A tyrosine on one of the target's strands, with a second tyrosine close by, gives this site its aromatic character. The target is uL18, a protein of the bacterial large ribosomal subunit, and the binder is an 86-residue minibinder. Every structure and binding outcome here is a computer prediction, with nothing measured.

Target sequence: MRDKKKRKEELSEKRKKRVREKVKGNSLKPRLTVYKSLNHIYAQLIDDEEQSTLLGASSLSPEIRKSLNDKQNKTQISKTVGNYVAKLAKEKGIILVVFDRNRYRYHGRIRSLAEGAREGGLKF

Starting binder: EELKSGKMKFDTINQTIELEYKVDEKGNIYPTKVTLELKGEKAELKWENGEVVKEVNVEGMSRDEKMQAFFMILDEFLEEYKKENQ

The predicted pose of the binder on its target:
Amino acid sequence: MRDKKKRKEELSEKRKKRVREKVKGNSLKPRLTVYKSLNHIYAQLIDDEEQSTLLGASSLSPEIRKSLNDKQNKTQISKTVGNYVAKLAKEKGIILVVFDRNRYRYHGRIRSLAEGAREGGLKF
Amino acid sequence: EELKSGKMKFDTINQTIELEYKVDEKGNIYPTKVTLELKGEKAELKWENGEVVKEVNVEGMSRDEKMQAFFMILDEFLEEYKKENQ
């Protein structure tokens, strides 16, 4: 009992520490982070020093939903989300960001979102 | 008549997601005011009136892992909503 609880706590602390040591952003160079689910992809610009979300976009955004058809694949949609988040960022005067792929590999939908963001004008 | 709106907000400090919505012109979706938030070691998705519709245990997860769980149960909710209402 005691050893199992202690081990569980140690593993949890390692995960938190690893996450903390990864990517950080601020209001001048925010962190562009991505999350994906089976059917959707989400991108957020985060100010880690203020601990707030500056803006976000996703495959749920009406502007993106309006342009979809049943034949578009998730990679194409992800690129569109990247372009849209870049558009929103530019409207707020944000050009430089730090890309945070979380634990996802840099390929597929994650890569496509990043490429879309670069095409839309973000630098990272 | 066309619906549109949208609005999705999340708070990295309190780890909450608020989703209003609508859409259509065959982009469907609809909900209108659900939240995902932490209640102890559980992530809960609930309607504005407090009715909990989904929950998942997030014990031991990091901040990013918890956010991932939030988006996962949101995705499941939207799929179920679609099957029942669209």

Each variant is made from the working design, the best so far, and compared with it. All swaps are in the binder.

## Positions 19, 67 and 71

Q: Say we put valine in place of both Leu19 and Met67, and leucine in place of Phe71. Gain, loss, or no real change in binding?

A: A large predicted loss, with no reliable pose. Helix residues Met67 and Phe71 normally rest on target Tyr35, Phe71 also meets target Tyr42, and Leu19 grazes target Leu60. Shrinking all three may remove too much packing, though no single swap can be blamed.

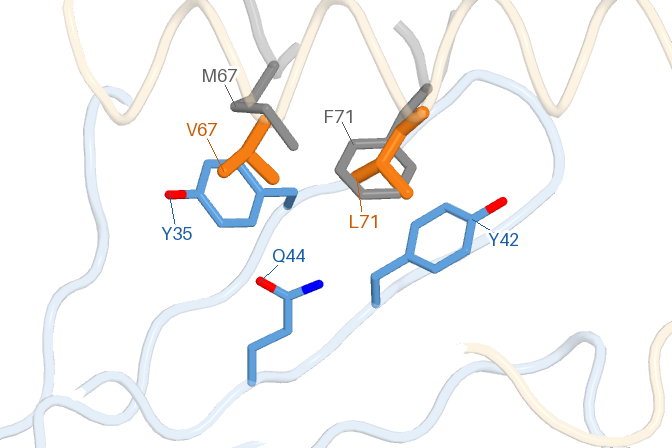
Leucine at 71 and valine at 67 near target Tyr35, Tyr42 and Gln44, with old side chains gray, new ones orange and target residues blue. Only one of the repeated predictions is pictured each time, with dashes for its possible hydrogen bonds; a bond that most other predictions lack is treated as absent in the text.

## Positions 37 and 65

Q: With arginine in place of Glu37 and phenylalanine in place of Glu65, is the binder expected to keep, gain or lose binding?

A: Likely to gain. Strand position 37 has no lasting target contact either way. On the helix, Glu65 only brushes target Arg103, whereas phenylalanine packs against it, as aromatic rings often do with arginine. Other packing appears and binder Gln68 loses two hydrogen bonds, so credit is hard to assign. Both swaps enter the working design.

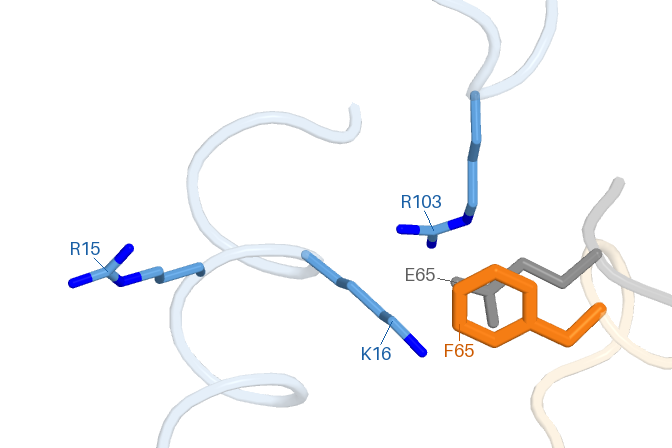
Phenylalanine at 65 with target Arg15, Lys16 and Arg103.

## Position 4

Q: What does arginine in place of Lys4 do to target engagement?

A: Engagement is probably much weaker, and no dependable pose emerges. This loop lysine lies against target Lys66, a like charge. Arginine keeps that charge, so the contacts do not explain the drop.

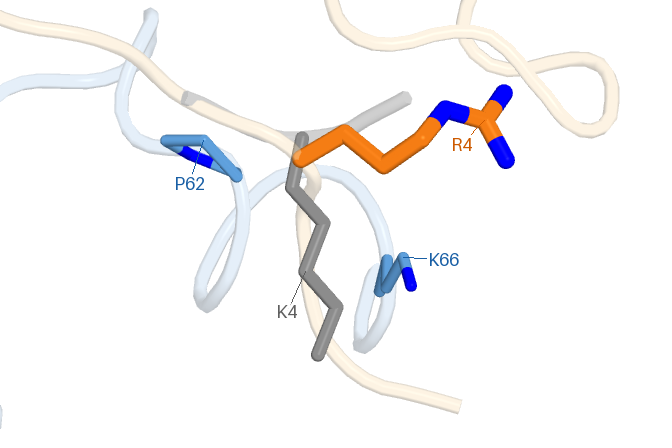
Arginine at 4, overlaid on the earlier pose, near target Pro62 and Lys66.

## Positions 21, 65 and 75

Q: Do glycine in place of Tyr21, leucine in place of Phe65 and glutamate in place of Asp75 raise affinity?

A: No, predicted affinity is about unchanged, though the pose differs. Tyr21's loop contacts with target Leu60, Ser61 and Pro62 vanish, as does Phe65's packing on target Arg103. Helix residue Asp75 hydrogen-bonds to target Ser37 and Asn39; the longer glutamate bonds to Ser37 and Tyr42 and lies against His40 and Leu60. The new arrangement may offset the losses. The working design stays.

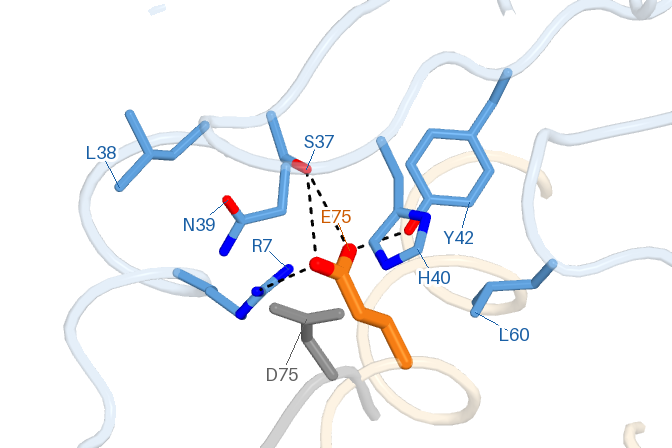
Glutamate at 75 with target Ser37, Asn39, His40, Tyr42 and Leu60.

## Positions 19 and 71

Q: Suppose we put phenylalanine in place of Leu19 and tyrosine in place of Phe71. Gain, loss, or no real change?

A: A predicted loss. Strand position 19 still only skims target Leu60. Tyr71 gains a hydrogen bond to target Gln44 and keeps Tyr42, but leaves Tyr35. The pose shifts, and binder Phe10 also loses target Tyr35. The new bond may be poor compensation for that packing.

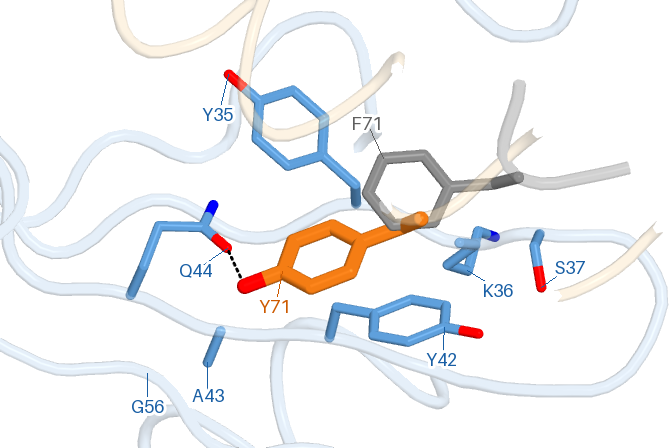
Tyrosine at 71 with target Tyr35, Tyr42 and Gln44.

## Position 10

Q: Should isoleucine in place of Phe10 keep, gain or lose binding?

A: It is likely to gain. This strand residue retains its backbone hydrogen bond to target Gln44 and its packing on Tyr35 and Gln44, while trading Thr33 for Tyr42. A branched hydrophobic side chain suits a strand and seems to fit both tyrosines, although three contacts elsewhere disappear. The working design takes Ile10.

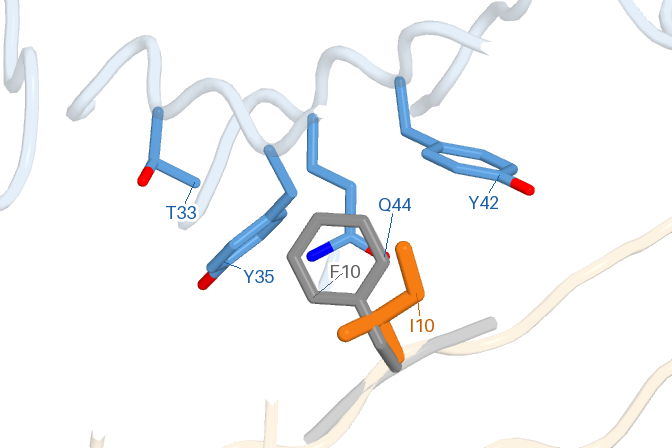
Isoleucine at 10 with target Thr33, Tyr35, Tyr42 and Gln44.

## Position 22

Q: Predict the consequence of leucine in place of Lys22.

A: Probably far weaker engagement, without a credible pose. This loop lysine has no persistent target contact, so the interface offers no explanation.

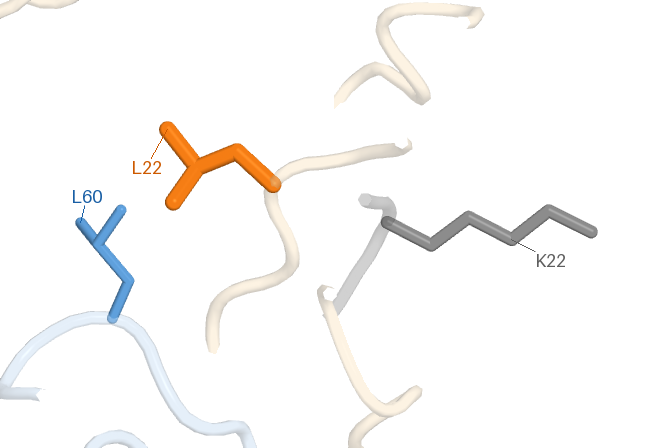
Leucine at 22, overlaid on the earlier pose, near target Leu60.

## Position 23

Q: Is isoleucine in place of Val23 an affinity-raising swap?

A: No, predicted affinity falls sharply and the pose becomes uncertain. Val23 sits in a loop against target Pro62 and Arg65. Even one extra carbon may crowd that spot.

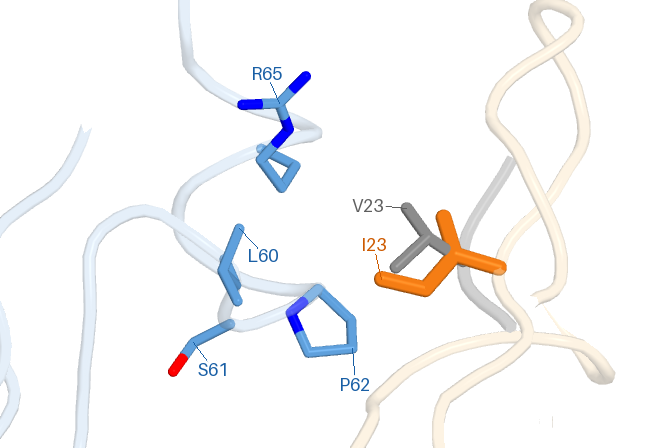
Isoleucine at 23, overlaid on the earlier pose, near target Pro62 and Arg65.

## Position 75

Q: Say we engineer tyrosine in place of Asp75. Gain, loss, or no real change?

A: A large predicted loss, with no settled pose. Aspartate hydrogen-bonds to target Ser37 and the backbone of Leu38 and Asn39. A bulky ring presumably cannot reproduce a small carboxylate's fit to this loop.

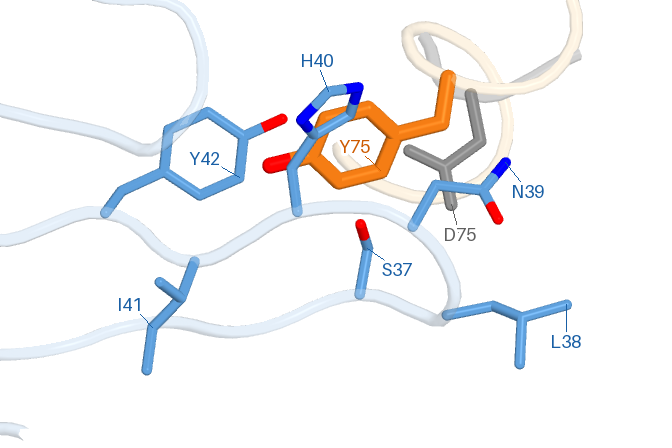
Tyrosine at 75, overlaid on the earlier pose, near target Ser37, Leu38 and Asn39.

## Position 10 again

Q: Is lysine in place of Ile10 expected to keep, gain or lose binding?

A: Likely to lose heavily, with no trustworthy pose. Isoleucine lies against target Tyr35, Tyr42 and Gln44, where partly burying a charge is probably costly.

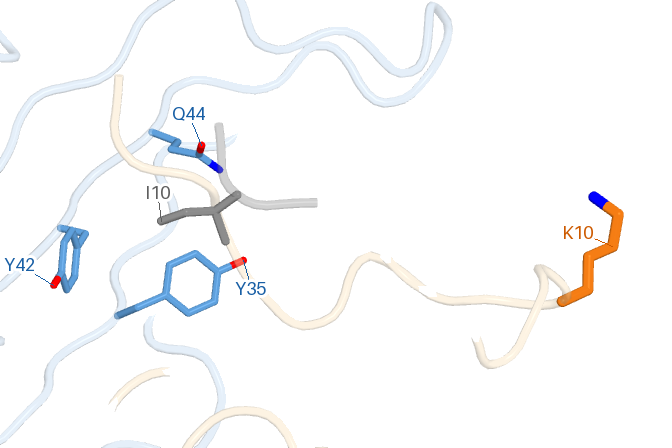
Lysine at 10, overlaid on the earlier pose, near target Tyr35, Tyr42 and Gln44.

## Positions 6 and 12

Q: How does engagement respond to isoleucine in place of Gly6 and methionine in place of Thr12?

A: It is probably much weaker, and the binder finds no clear placement. Both are loop residues: Gly6 grazes target Pro62, and Thr12 rests on target Tyr35. Added bulk at either, or the loss of glycine's flexibility, could be responsible.

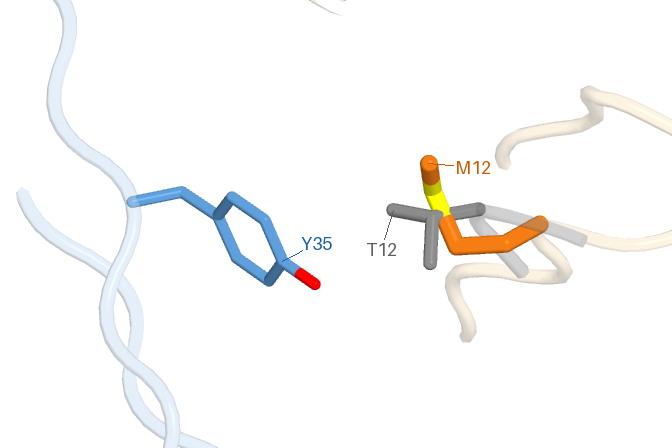
Methionine at 12, overlaid on the earlier pose, near target Tyr35.

## Positions 9 and 64

Q: Do histidine in place of Lys9 and leucine in place of Asp64 improve affinity?

A: No, they reduce predicted affinity. Strand position 9 gives up a faint touch on target Gln44. On the helix, leucine packs against target Asn102 and Arg103 but cannot form aspartate's salt bridge to Arg103. Binder Ile10 also loses target Tyr42, so the charge pair is only one possible cause.

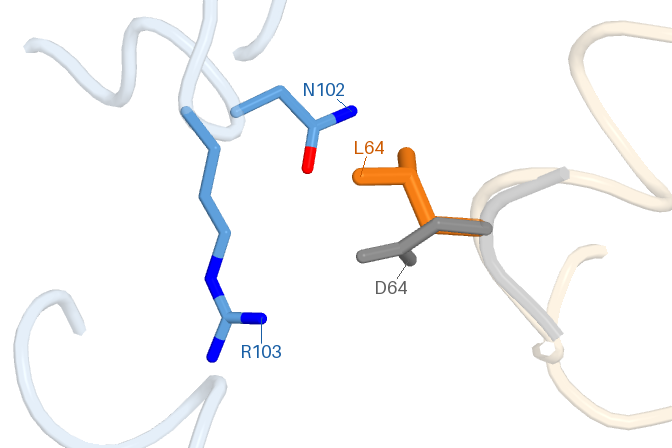
Leucine at 64 with target Asn102 and Arg103.

## Positions 12 and 71

Q: Suppose we put serine in place of Thr12 and leucine in place of Phe71. Gain, loss, or no real change?

A: A predicted gain. Serine eases away from target Tyr35, leucine keeps both Tyr35 and Tyr42, and binder Gln68 regains its hydrogen bond to the backbone of target Lys36. Smaller side chains may let the helix seat better. Leu71, also present in the first variant, is evidently acceptable in this setting. Both swaps carry forward.

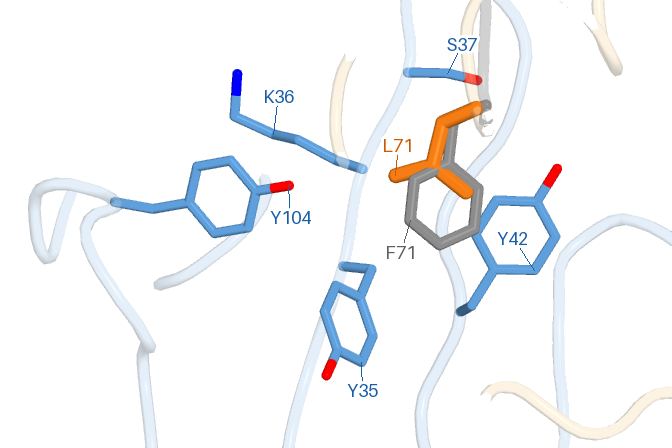
Leucine at 71 with target Tyr35, Lys36 and Tyr42.

## Positions 4, 61 and 72

Q: With arginine in place of Lys4, lysine in place of Met61 and aspartate in place of Met72, is binding kept, gained or lost?

A: Likely gained. Arg4 remains near target Lys66 but adds a salt bridge to target Glu63. Loop position 61 stays clear of the target, and helix residue Asp72 just reaches target Ser37. The bridge plausibly helps, yet Arg4 alone fares badly in an earlier design, so any benefit seems to depend on context. All three join the working design.

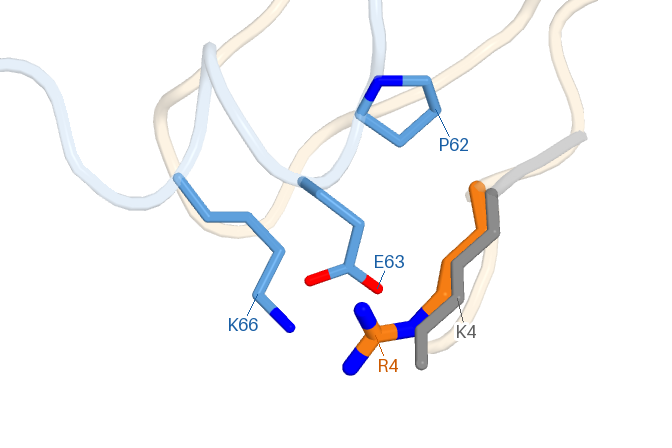
Arginine at 4 with target Pro62, Glu63 and Lys66.

## Positions 19 and 25

Q: Predict the effect of isoleucine in place of Leu19 and arginine in place of Glu25.

A: Probably no change in engagement. Position 19 loses its light touch on target Leu60, and loop position 25 merely skims target Lys66 with either charge. Both seem peripheral, though binder Met67 slips off target Tyr35. Neither swap is kept.

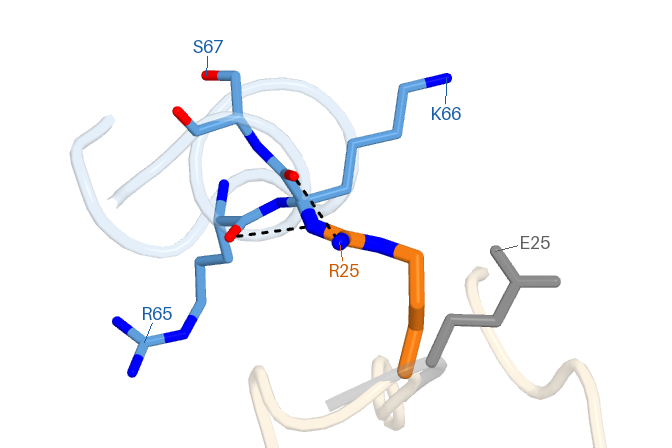
Arginine at 25 with target Arg65, Lys66 and Ser67.

## Positions 10, 47 and 71

Q: Do arginine in place of Ile10 and phenylalanine in place of both Trp47 and Leu71 increase affinity?

A: No, predicted affinity drops steeply, leaving no reliable pose. Ile10 and Leu71 normally share target Tyr35 and Tyr42, while strand residue Trp47 makes no lasting target contact. Phe71 is tolerated in earlier designs and lysine at 10 is not, making the charged Arg10 the likeliest cause.

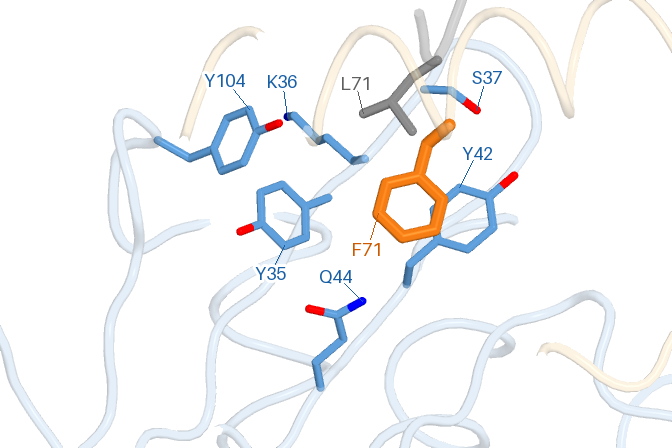
Phenylalanine at 71, overlaid on the earlier pose, near target Tyr35 and Tyr42.

## Positions 25, 64 and 71

Q: Say we put arginine in place of Glu25, glutamate in place of Asp64 and isoleucine in place of Leu71. Gain, loss, or no real change?

A: No real change is predicted. Arg25 drifts clear of the target, Glu64 still lies against target Arg103, and Ile71 holds both target tyrosines while adding Ser37. Preserving the chemistry at 64 and 71 seems to preserve their roles. The working design stands.

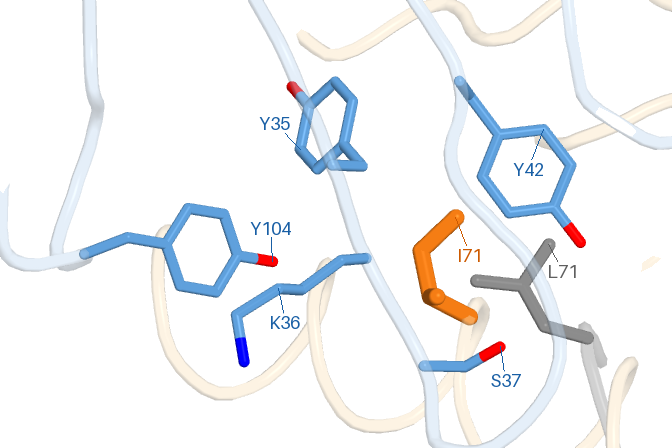
Isoleucine at 71 with target Tyr35, Ser37 and Tyr42.

## Positions 74 and 75

Q: Are phenylalanine in place of Leu74 and glutamate in place of Asp75 expected to keep, gain or lose binding?

A: Likely to lose a great deal, with no convincing pose. On the helix, Leu74 grazes target Tyr42 and Asp75 bonds to the target's Ser37–Asn39 loop. Enlarging both may crowd this region. Glu75 is tolerated earlier in a different pose, so it cannot be singled out.

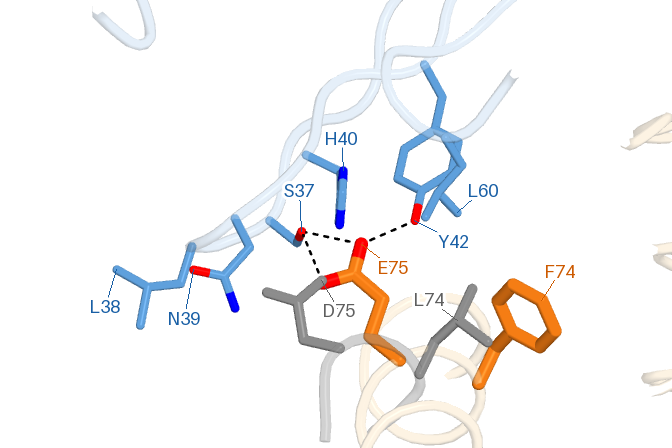
Glutamate at 75 and phenylalanine at 74, overlaid on the earlier pose, near target Ser37, Asn39 and Tyr42.

## The resulting design

The best design overall is the variant that adds Arg4, Lys61 and Asp72, while inheriting Ile10, Ser12, Arg37, Phe65 and Leu71. It is predicted to bind far better than the starting binder, with a confidently modelled interface.

Final binder: EELRSGKMKIDSINQTIELEYKVDEKGNIYPTKVTLRLKGEKAELKWENGEVVKEVNVEGKSRDFKMQAFLDILDEFLEEYKKENQ

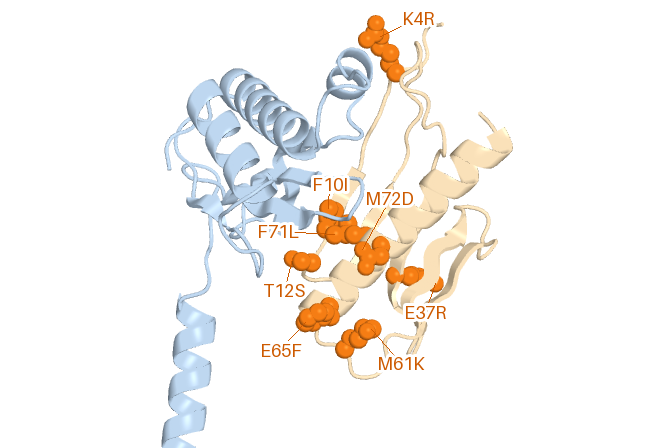
The whole final complex, with the target pale blue, the binder pale orange and side chains changed from the start as orange spheres.

## What this target wants

The predictions favor compact hydrophobic side chains against target Tyr35 and Tyr42: isoleucine at binder position 10 and leucine or isoleucine at 71, supported by Met8 and Met67. Polar anchors surround this core. Binder Asp75 bonds to the target's Ser37–Asn39 loop, Gln68 bonds to target Lys36 and Tyr104, and an acid at 64 faces target Arg103. Binder Tyr21, Val23, Ile29 and Leu78 cover the target's Leu60–Arg65 stretch, and Arg4 can pair with target Glu63 in a suitable setting.

They disfavor a positive charge at binder position 10, tyrosine at 75, isoleucine at 23 and leucine at 22. Added bulk at 6, 12 or 74, tyrosine at 71 and leucine at 64 also look risky, though each is tested only alongside another swap.